Nanobody design against a bacterial carboxymuconolactone decarboxylase-like protein

The target is a bacterial carboxymuconolactone decarboxylase-like domain-containing protein. All structures and outcomes here are computed, and none has been tested experimentally.

Target sequence: MTNQLTPLPEPWPKDIARLLANYPSSDGYILSLFRTFANSKRFLQKAVPNLLDRDSPLPLRMREIVILRVTANLRCAYEWGVHVAIFANAAKFTPEQIAATTRPAIDETLWAPVEARLIRSIDEICQSAALSPSARAAFEADWRVDQQLEILALCGAYHTVSFVANMAGLPPEDFVAPDIRALAPVRT

Starting nanobody: QVQLVESGGGLVQAGDSLRLACAASGIEYIILTMGWFRQAPGKEREYIARISMLRNSTYYADSVKGRYTISRDNAKNTAYLQMNSLKPEDTANYYCAAEISDGFGPDGEVKRYWGQGTQVTVSS

In silico complex, binder last:
């Protein structure tokens, strides 16, 4: 008997099934990440807020820059791949920009100046839990306070998401195409 | 604004094939399913095919099973309906529909969106 963290298999307990019904599904299929959360009712209810809703103070493109950079920095191929597959077109990323999120060095020729500054800020926040004085000045000039909080919350939430996906060893979702999987930030 | 745009309709003869496409744009949320309805003059709208955008799962109405094939391209937010061995009774206005969640976690609301429709006419 082992206590491996894996997606919770059906049939689900009644209270878990009720909570999972609030998650996106297609023909009864719920993503393996959410089924993994379902191993704990408390985790499923509380641990990762839904920050991908219509009321976000961030434009979709900026939200997705944060998520792709955080998940790439954490080598979370699962969640990085899900977000590329679902949101990259809507966020208007080029293939070069998608690939660039996985590279340690920022290629500033690929990004608008505000976007390059955001990526640098994400890297500092993830590494140091704070910003250098110059990065902080730029961050405060670029973002309203509600947006600053949202960026920080996304960094935190997608650390938790990445920890779960990596610890569970989640394989890519079926809808993540092979060319996306080939670009994904994997551990070597 | 979410928009669904159908293409590929037209006039064909019995036995011919057509391929319909439905491209979704203005999407800031997750598309859960895409599918096709059809409505012939004087008839109720019929759900004829659907595909999960999250997994390889399909549905076909008995009236089209074996002749129609639905497929998807998630990178383009597009579903395709390959219609083979067309019959005059397949003549209808074909509507794309998509079910889209406004969140990628708990408390997302799912809404159905419709295209304008594309006419398919099969002559004998």
């Amino acid at each position: 008997m082992t206590n491996q963290l894996t997606p919770l298999p059906e049939p689900w307990p009644k209270d878990i099934a009720r909570l999972l019904a609030n998650y996106p599904s297609s023909d009864g299929y719920i993503l393996s990440l959410f089924r993994t959360f379902a191993n704990s009712k408390r985790f499923l209810q509380k641990a990762v807020p839904n920050l991908l809703d219509r009321d976000s103070p961030l434009p979709l493109r900026m939200r997705e820059i944060v998520i792709l950079r955080v998940t790439a920095n954490l080598r979370c191929a699962y969640e990085w791949g899900v977000h590329v597959a679902i949101f990259a077109n809507a966020a208007k990323f080029t293939p070069e920009q998608i690939a660039a999120t996985t590279r340690p060095a920022i290629d500033e020729t690929l990004w608008a100046p505000v976007e390059a500054r955001l990526i640098r800020s994400i890297d500092e926040i993830c590494q140091s839990a704070a910003l250098s004085p110059s990065a902080r000045a730029a961050f405060e000039a670029d973002w309203r306070v509600d947006q600053q909080l949202e960026i920080l919350a996304l960094c935190g939430a997608y650390h938790t998401v990445s920890f779960v996906a990596n610890m569970a060893g989640l394989p890519p979702e079926d809808f993540v195409a092979p060319d996306i999987r080939a670009l994904a930030p994997v551990r070597t | 604004q979410v928009q669904l745009v159908e293409s590929g309709g037209g006039l064909v003869q019995a036995g011919d094939s057509l391929r319909l496409a439905c491209a979704a744009s203005g999407i800031e949320y997750i598309i859960l399913t895409m599918g096709w309805f059809r409505q012939a003059p004087g008839k109720e709208r019929e759900y004829i095919a659907r595909i999960s955008m999250l997994r390889n799962s399909t549905y076909y109405a008995d009236s089209v099973k074996g002749r129609y094939t639905i497929s998807r391209d998630n990178a383009k937010n597009t579903a395709y309906l390959q219609m083979n061995s067309l019959k005059p009774e397949d003549t209808a206005n074909y509507y794309c529909a998509a079910e889209i969640s406004d969140g990628f976690g708990p408390d997302g609301e799912v809404k159905r969106y419709w295209g304008q429709g594309t006419q398919v006419t099969v002559s004998s």

Numbering is sequential along each chain, without an antibody scheme. Substitutions are always in the binder.

In the starting model, CDR1 residues E28, Y29 and I30 meet target L60, R54 and I86, respectively, while binder L32 lies against target S25 and S26. CDR2 grips the same loop: S52 hydrogen-bonds to target S26, and R50 and S57 engage target D27. In CDR3, F104 rests on hydrophobic target L31, L52, V82 and I86, while P106 and D107 make backbone hydrogen bonds to target N50 and N22. This design is the first running best.

Problem 1. With T to H at position 33, S to W at 101 and P to W at 106, is the binder predicted to hold on differently? Solution. Yes, it loses hold. H33 hydrogen-bonds to target S26 and W101 covers target N22 to P24. However, W106 lacks proline's backbone bond to target N50, and binder F104 leaves target V82 and I86. The added bulk may displace CDR3.

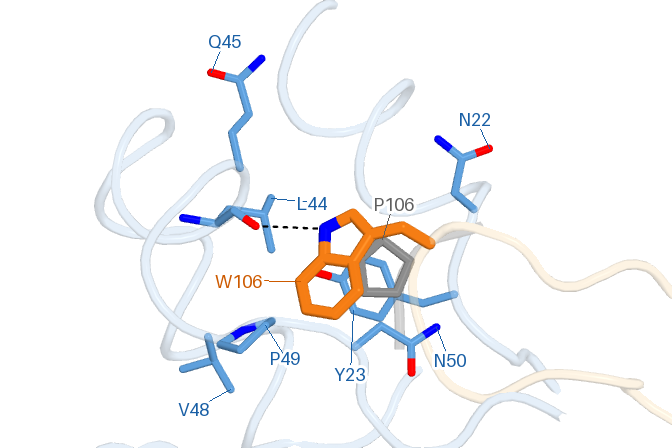
P to W at position 106 near target Y23 and N50, with the old side chain gray, the new orange and target residues blue. The close-ups each come from a single predicted structure, whose polar contacts are dashed; the text goes by what most predictions agree on, which may be fewer bonds.

Problem 2. Would I to V at position 27, L to Y at 32 and R to L at 55 be expected to raise or lower binding? Solution. Lower it greatly, most likely. No reliable pose emerges. Leucine cannot reproduce R55's hydrogen bond to target Y29, and tyrosine may crowd target S25 and S26, but the cause is unresolved.

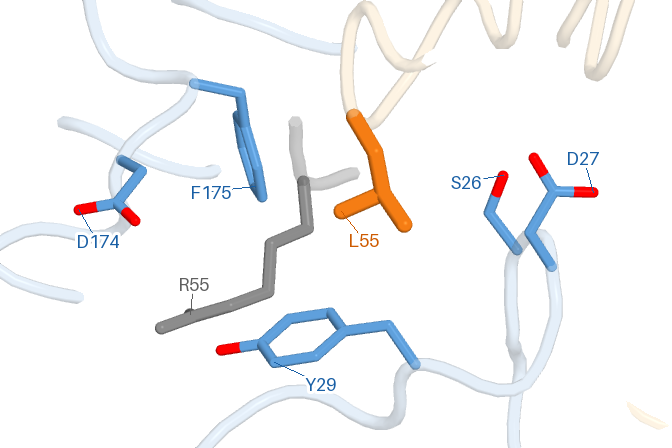
R to L at position 55 near target D27 and Y29.

Problem 3. Is a design with L to W at position 32, S to R at 52 and G to R at 103 predicted to bind worse than the running best? Solution. Yes, far worse. Its placement is uncertain. Binder L32 and S52 both hydrogen-bond to target S26 in the running best, and larger side chains may not fit there.

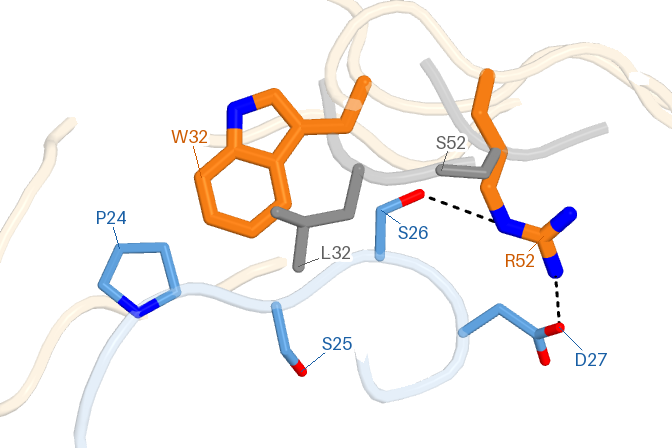
L to W at position 32 and S to R at 52 near target S25 and S26.

Problem 4. Is modelled binding impaired by L to Y at position 32, L to R at 54 and G to Y at 108? Solution. Yes, severely. The model finds no dependable pose. Arginine brings charge where leucine touches target S26 and F175, and an aromatic at 32 is again a suspect, though never tried alone.

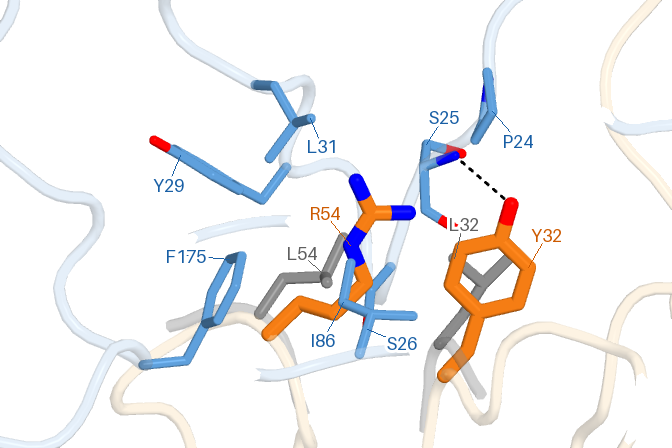
L to R at position 54 and L to Y at 32 near target S26 and F175.

Problem 5. Estimate whether L to M at position 54, S to D at 57 and S to Y at 101 improve, impair or maintain binding. Solution. They likely impair it greatly. No convincing complex forms. Binder S57 hydrogen-bonds to target D27, so an aspartate there plausibly introduces repulsion between like charges.

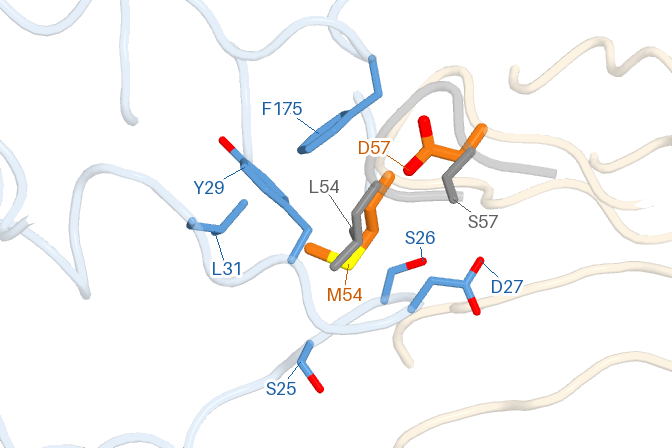
L to M at position 54 and S to D at 57 near target S26 and D27.

Problem 6. Does the predicted hold change with E to M at position 28, D to S at 102 and F to L at 104? Solution. Yes, it improves. M28 still meets target L60, and S102 remains peripheral. L104 keeps target L52 and I86 but drops L31 and V82, while binder S101 and P106 settle against target P24 and N22. The smaller leucine may let CDR3 seat better. All three substitutions enter the running best.

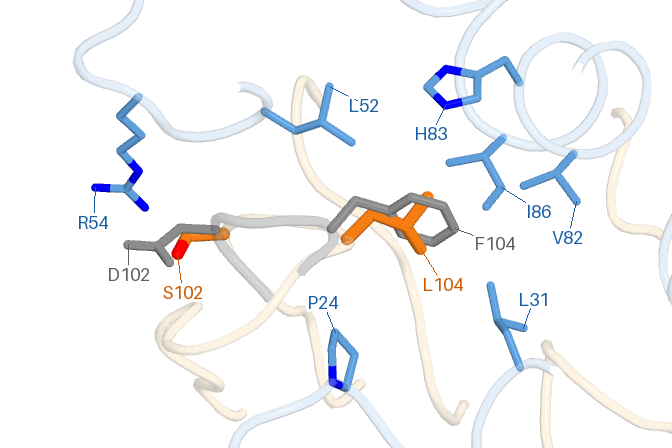
F to L at position 104 and D to S at 102 near target L52, R54 and I86.

Problem 7. Should we expect T to S at position 33, L to I at 54 and S to G at 102 to raise or lower binding? Solution. Lower it, most likely. I54 touches more of the target loop, but S33 loses threonine's hydrogen bond to target S26. Binder L104 also leaves target I86, and binder N56 and R72 release target D174, perhaps outweighing the gain.

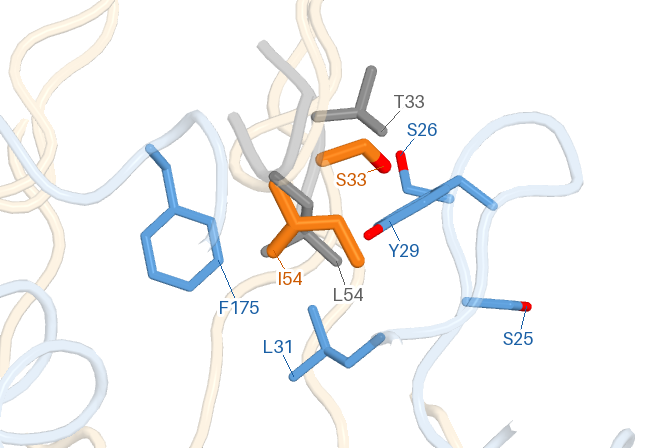
L to I at position 54 and T to S at 33 near target S26 and Y29.

Problem 8. Is predicted binding worse with I to V at position 30, M to F at 53 and P to V at 106? Solution. Yes, worse. The shorter V30 keeps target I86 but misses F87, and F53 adds little. V106 gives up proline's packing and its backbone bond to target N50, suggesting that the rigid ring helps shape CDR3.

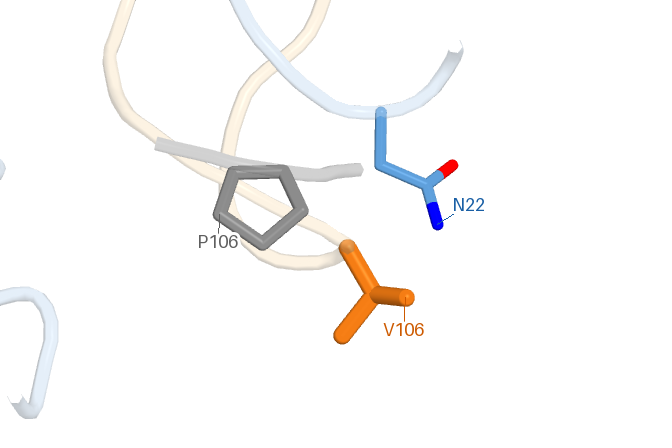
P to V at position 106 near target N22, with the old binder overlaid on the new pose.

Problem 9. Do M to E at position 28, Y to G at 29 and S to D at 102 impair modelled binding? Solution. Not at all; they enhance it. Positions 28 and 102 revert with little change in contacts. G29 gives up tyrosine's hydrogen bond and packing with target R54 and only grazes I86 and F87, so contacts do not explain the gain. This becomes the running best, differing from the start only by G29 and L104.

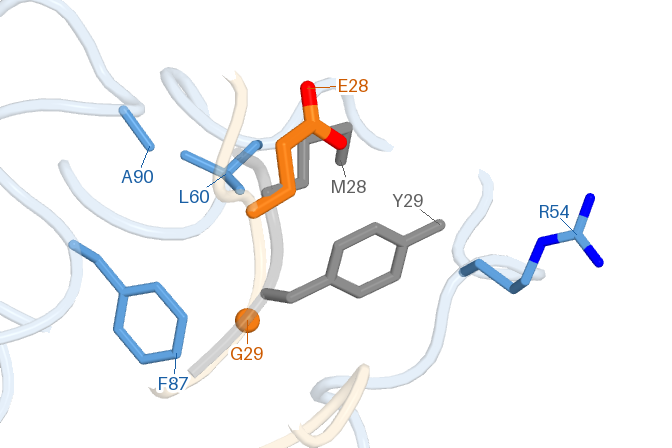
M to E at position 28 and Y to G at 29 near target R54, L60 and F87.

Problem 10. Estimate the effect on binding of L to F at position 104, G to F at 105 and D to N at 107. Solution. They likely impair it greatly. Both rings find hydrophobic partners, including target F34 and L52, but binder S101 and P106 lose packing against target P24 and N50. Filling this space may distort CDR3.

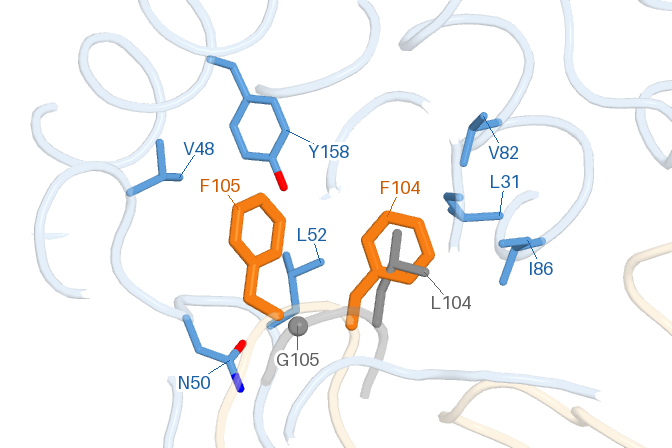
L to F at position 104 and G to F at 105 near target V48, L52 and I86.

Problem 11. With R to D at position 55, S to T at 101 and D to H at 102, does the modelled hold differ? Solution. Yes, it is far weaker. D55 and T101 keep their packing and H102 meets target R54, but binder R72 loses its salt bridge to target D174. A negative charge at 55 may suit this acidic neighbourhood poorly.

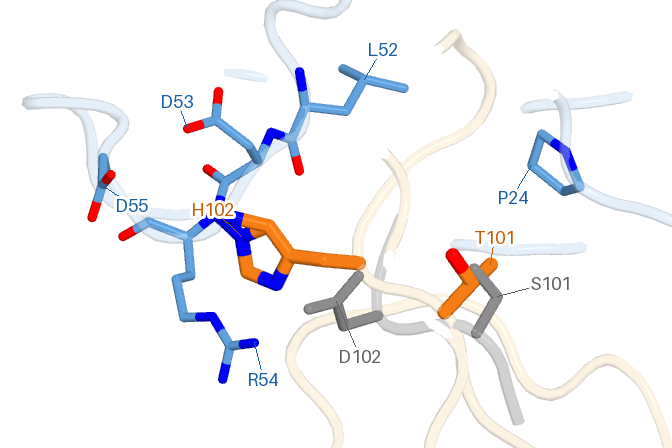
D to H at position 102 and S to T at 101 near target P24 and R54.

Problem 12. Would S to N at position 57, P to Y at 106 and G to S at 108 be expected to raise or lower binding? Solution. Lower it, most likely. Y106 and S108 add hydrogen bonds around target N22 and N50, but N57 releases target D27 and binder T33 releases target S26. Gains in CDR3 apparently do not offset losses along this loop.

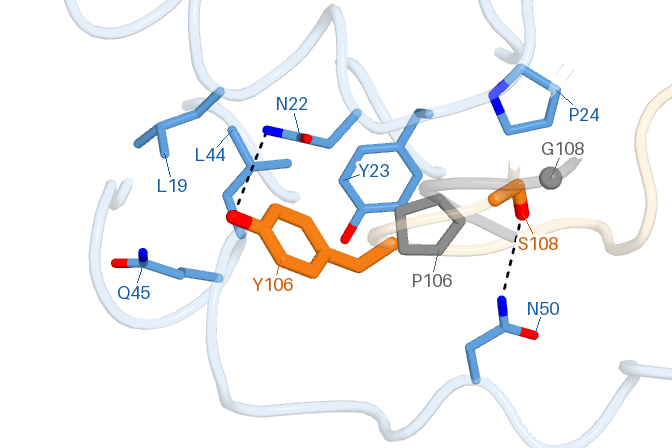
P to Y at position 106 and G to S at 108 near target N22 and N50.

Problem 13. Is a design with I to H at position 30, T to S at 33 and S to F at 101 predicted to bind worse? Solution. Yes, far worse. No pose is trustworthy. Polar histidine may be a poor replacement for isoleucine against target I86, although the other substitutions could contribute.

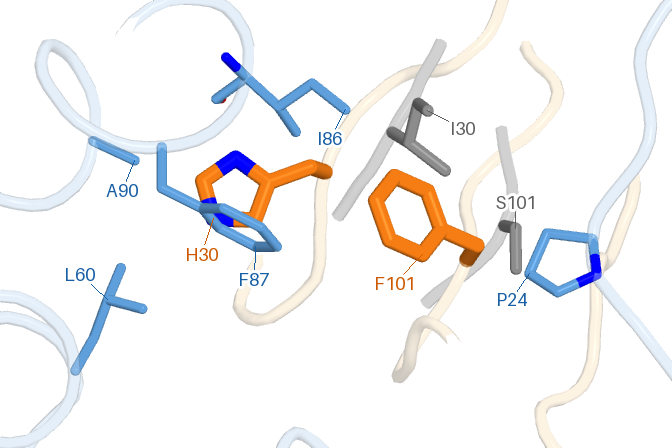
I to H at position 30 and S to F at 101 near target I86 and P24.

Problem 14. Is predicted binding impaired by T to V at position 33, R to S at 55 and S to K at 57? Solution. No, it is preserved. V33 trades a hydrogen bond for packing on target S26 and D27, S55 still touches target Y29, and K57 bonds to the backbone of target D27. The loop stays engaged, and the running best is unchanged.

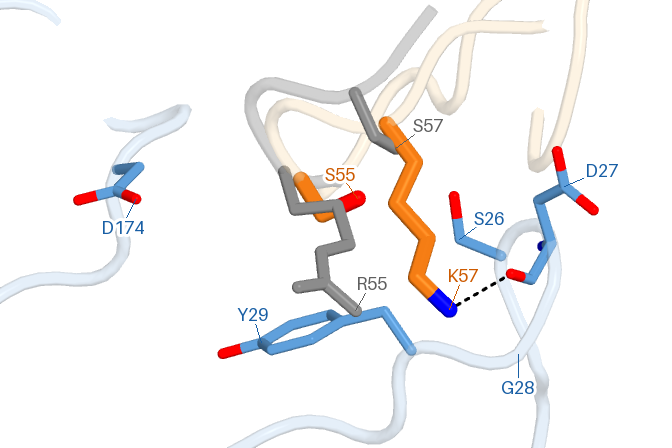
R to S at position 55 and S to K at 57 near target D27 and Y29.

Problem 15. Estimate whether L to V at position 54, D to E at 102 and D to S at 107 improve, impair or maintain binding. Solution. They likely impair it. The longer E102 forms a salt bridge with target R54, but the smaller V54 loses target S25. S107 keeps its backbone bond to target N22 without aspartate's packing, and binder P106 loses packing on target N50.

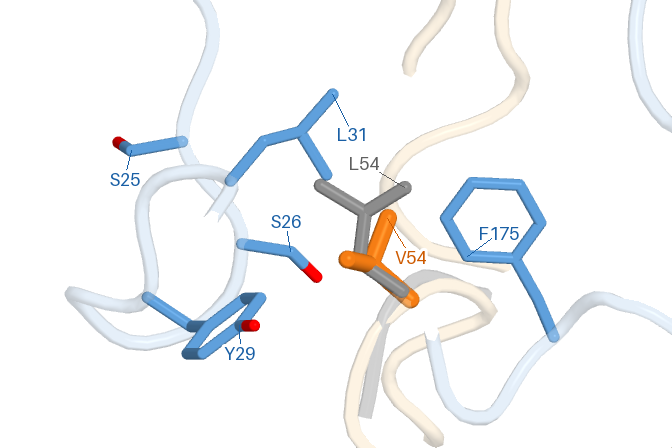
L to V at position 54 near target S25, S26 and F175.

Problem 16. Is the predicted hold any different with L to I at position 104, G to L at 105 and D to N at 107? Solution. Yes, it weakens. I104 keeps leucine's partners and L105 reaches target F34 and L52. Yet N107 no longer packs against target N22, nor binder P106 against target N50, a pattern shared by every design replacing D107.

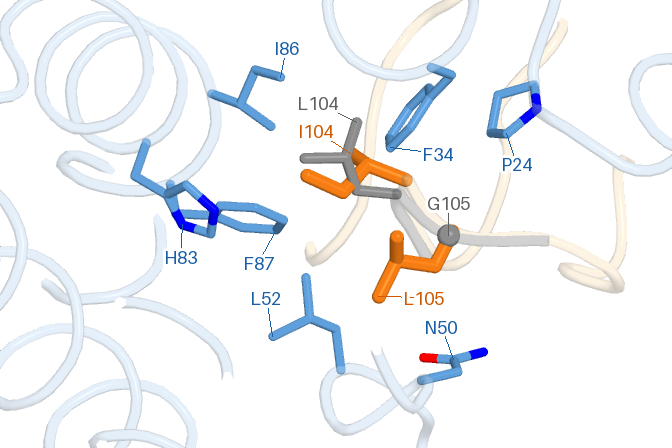
L to I at position 104 and G to L at 105 near target F34, L52 and I86.

Problem 17. Are T to S at position 33, S to L at 52 and S to G at 57 expected to raise or lower binding? Solution. Lower it, most likely. All three positions lose their hydrogen bonds to target S26 or D27. New packing by binder L52 and a bond from binder Y59 to target D27 seem insufficient compensation.

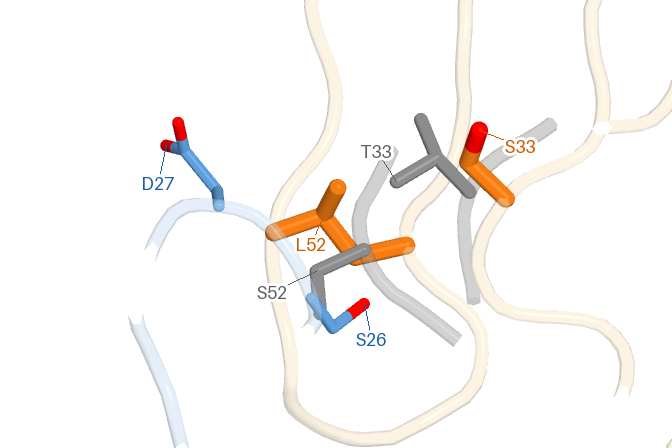
S to L at position 52 and T to S at 33 near target S26 and D27.

Problem 18. Is modelled binding worse with L to W at position 54, G to R at 103 and K to E at 111? Solution. No, it is better. W54 keeps leucine's partners and extends to target P24, L31 and I86, its broad ring spanning loop and helix. R103 lies against acidic target D53, while E111 makes no lasting contact. Tryptophan plausibly contributes, but no design isolates it. All three are carried forward.

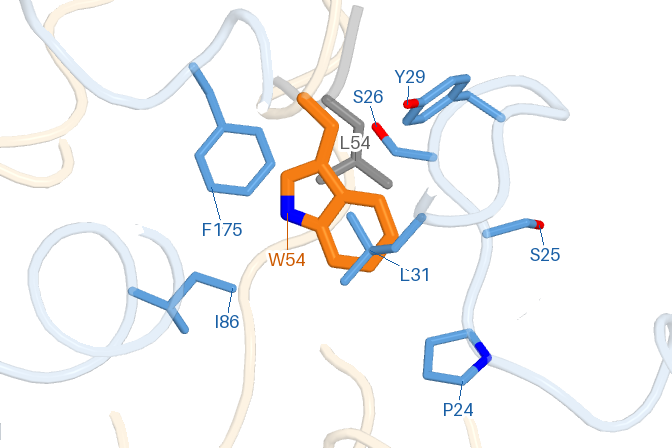
L to W at position 54 near target P24, Y29, L31, I86 and F175.

Design 18 is the overall best, predicted to bind far better than the start. It carries the substitutions G29, W54, R103, L104 and E111.

Final sequence: QVQLVESGGGLVQAGDSLRLACAASGIEGIILTMGWFRQAPGKEREYIARISMWRNSTYYADSVKGRYTISRDNAKNTAYLQMNSLKPEDTANYYCAAEISDRLGPDGEVERYWGQGTQVTVSS

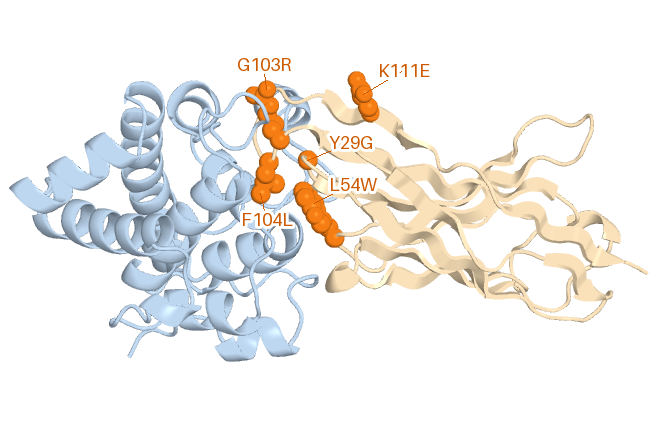
The final complex, with the target pale blue, the binder pale orange and side chains differing from the start as orange spheres.

The predictions favor a binder that grips the target's P24 to Y29 loop while covering its hydrophobic L52, I86 and F87. At the loop, they favor binder L32, a small hydrogen-bonding S52, positive R50 and a hydrogen-bond donor at 57 facing target D27, and a broad aromatic at 54. The hydrophobic patch suits aliphatic binder I30 and L104. Binder G105, P106 and D107 appear to fit the surface around target N22 and N50, while G29 and R103 accompany predicted gains.

Since substitutions come in groups, the warnings are inferences: avoid aromatics at binder positions 32 and 101, bulk at 52 and 105, acids at 55 and 57, and replacing P106 or D107. Extra contacts often fail to improve the prediction when existing ones are lost.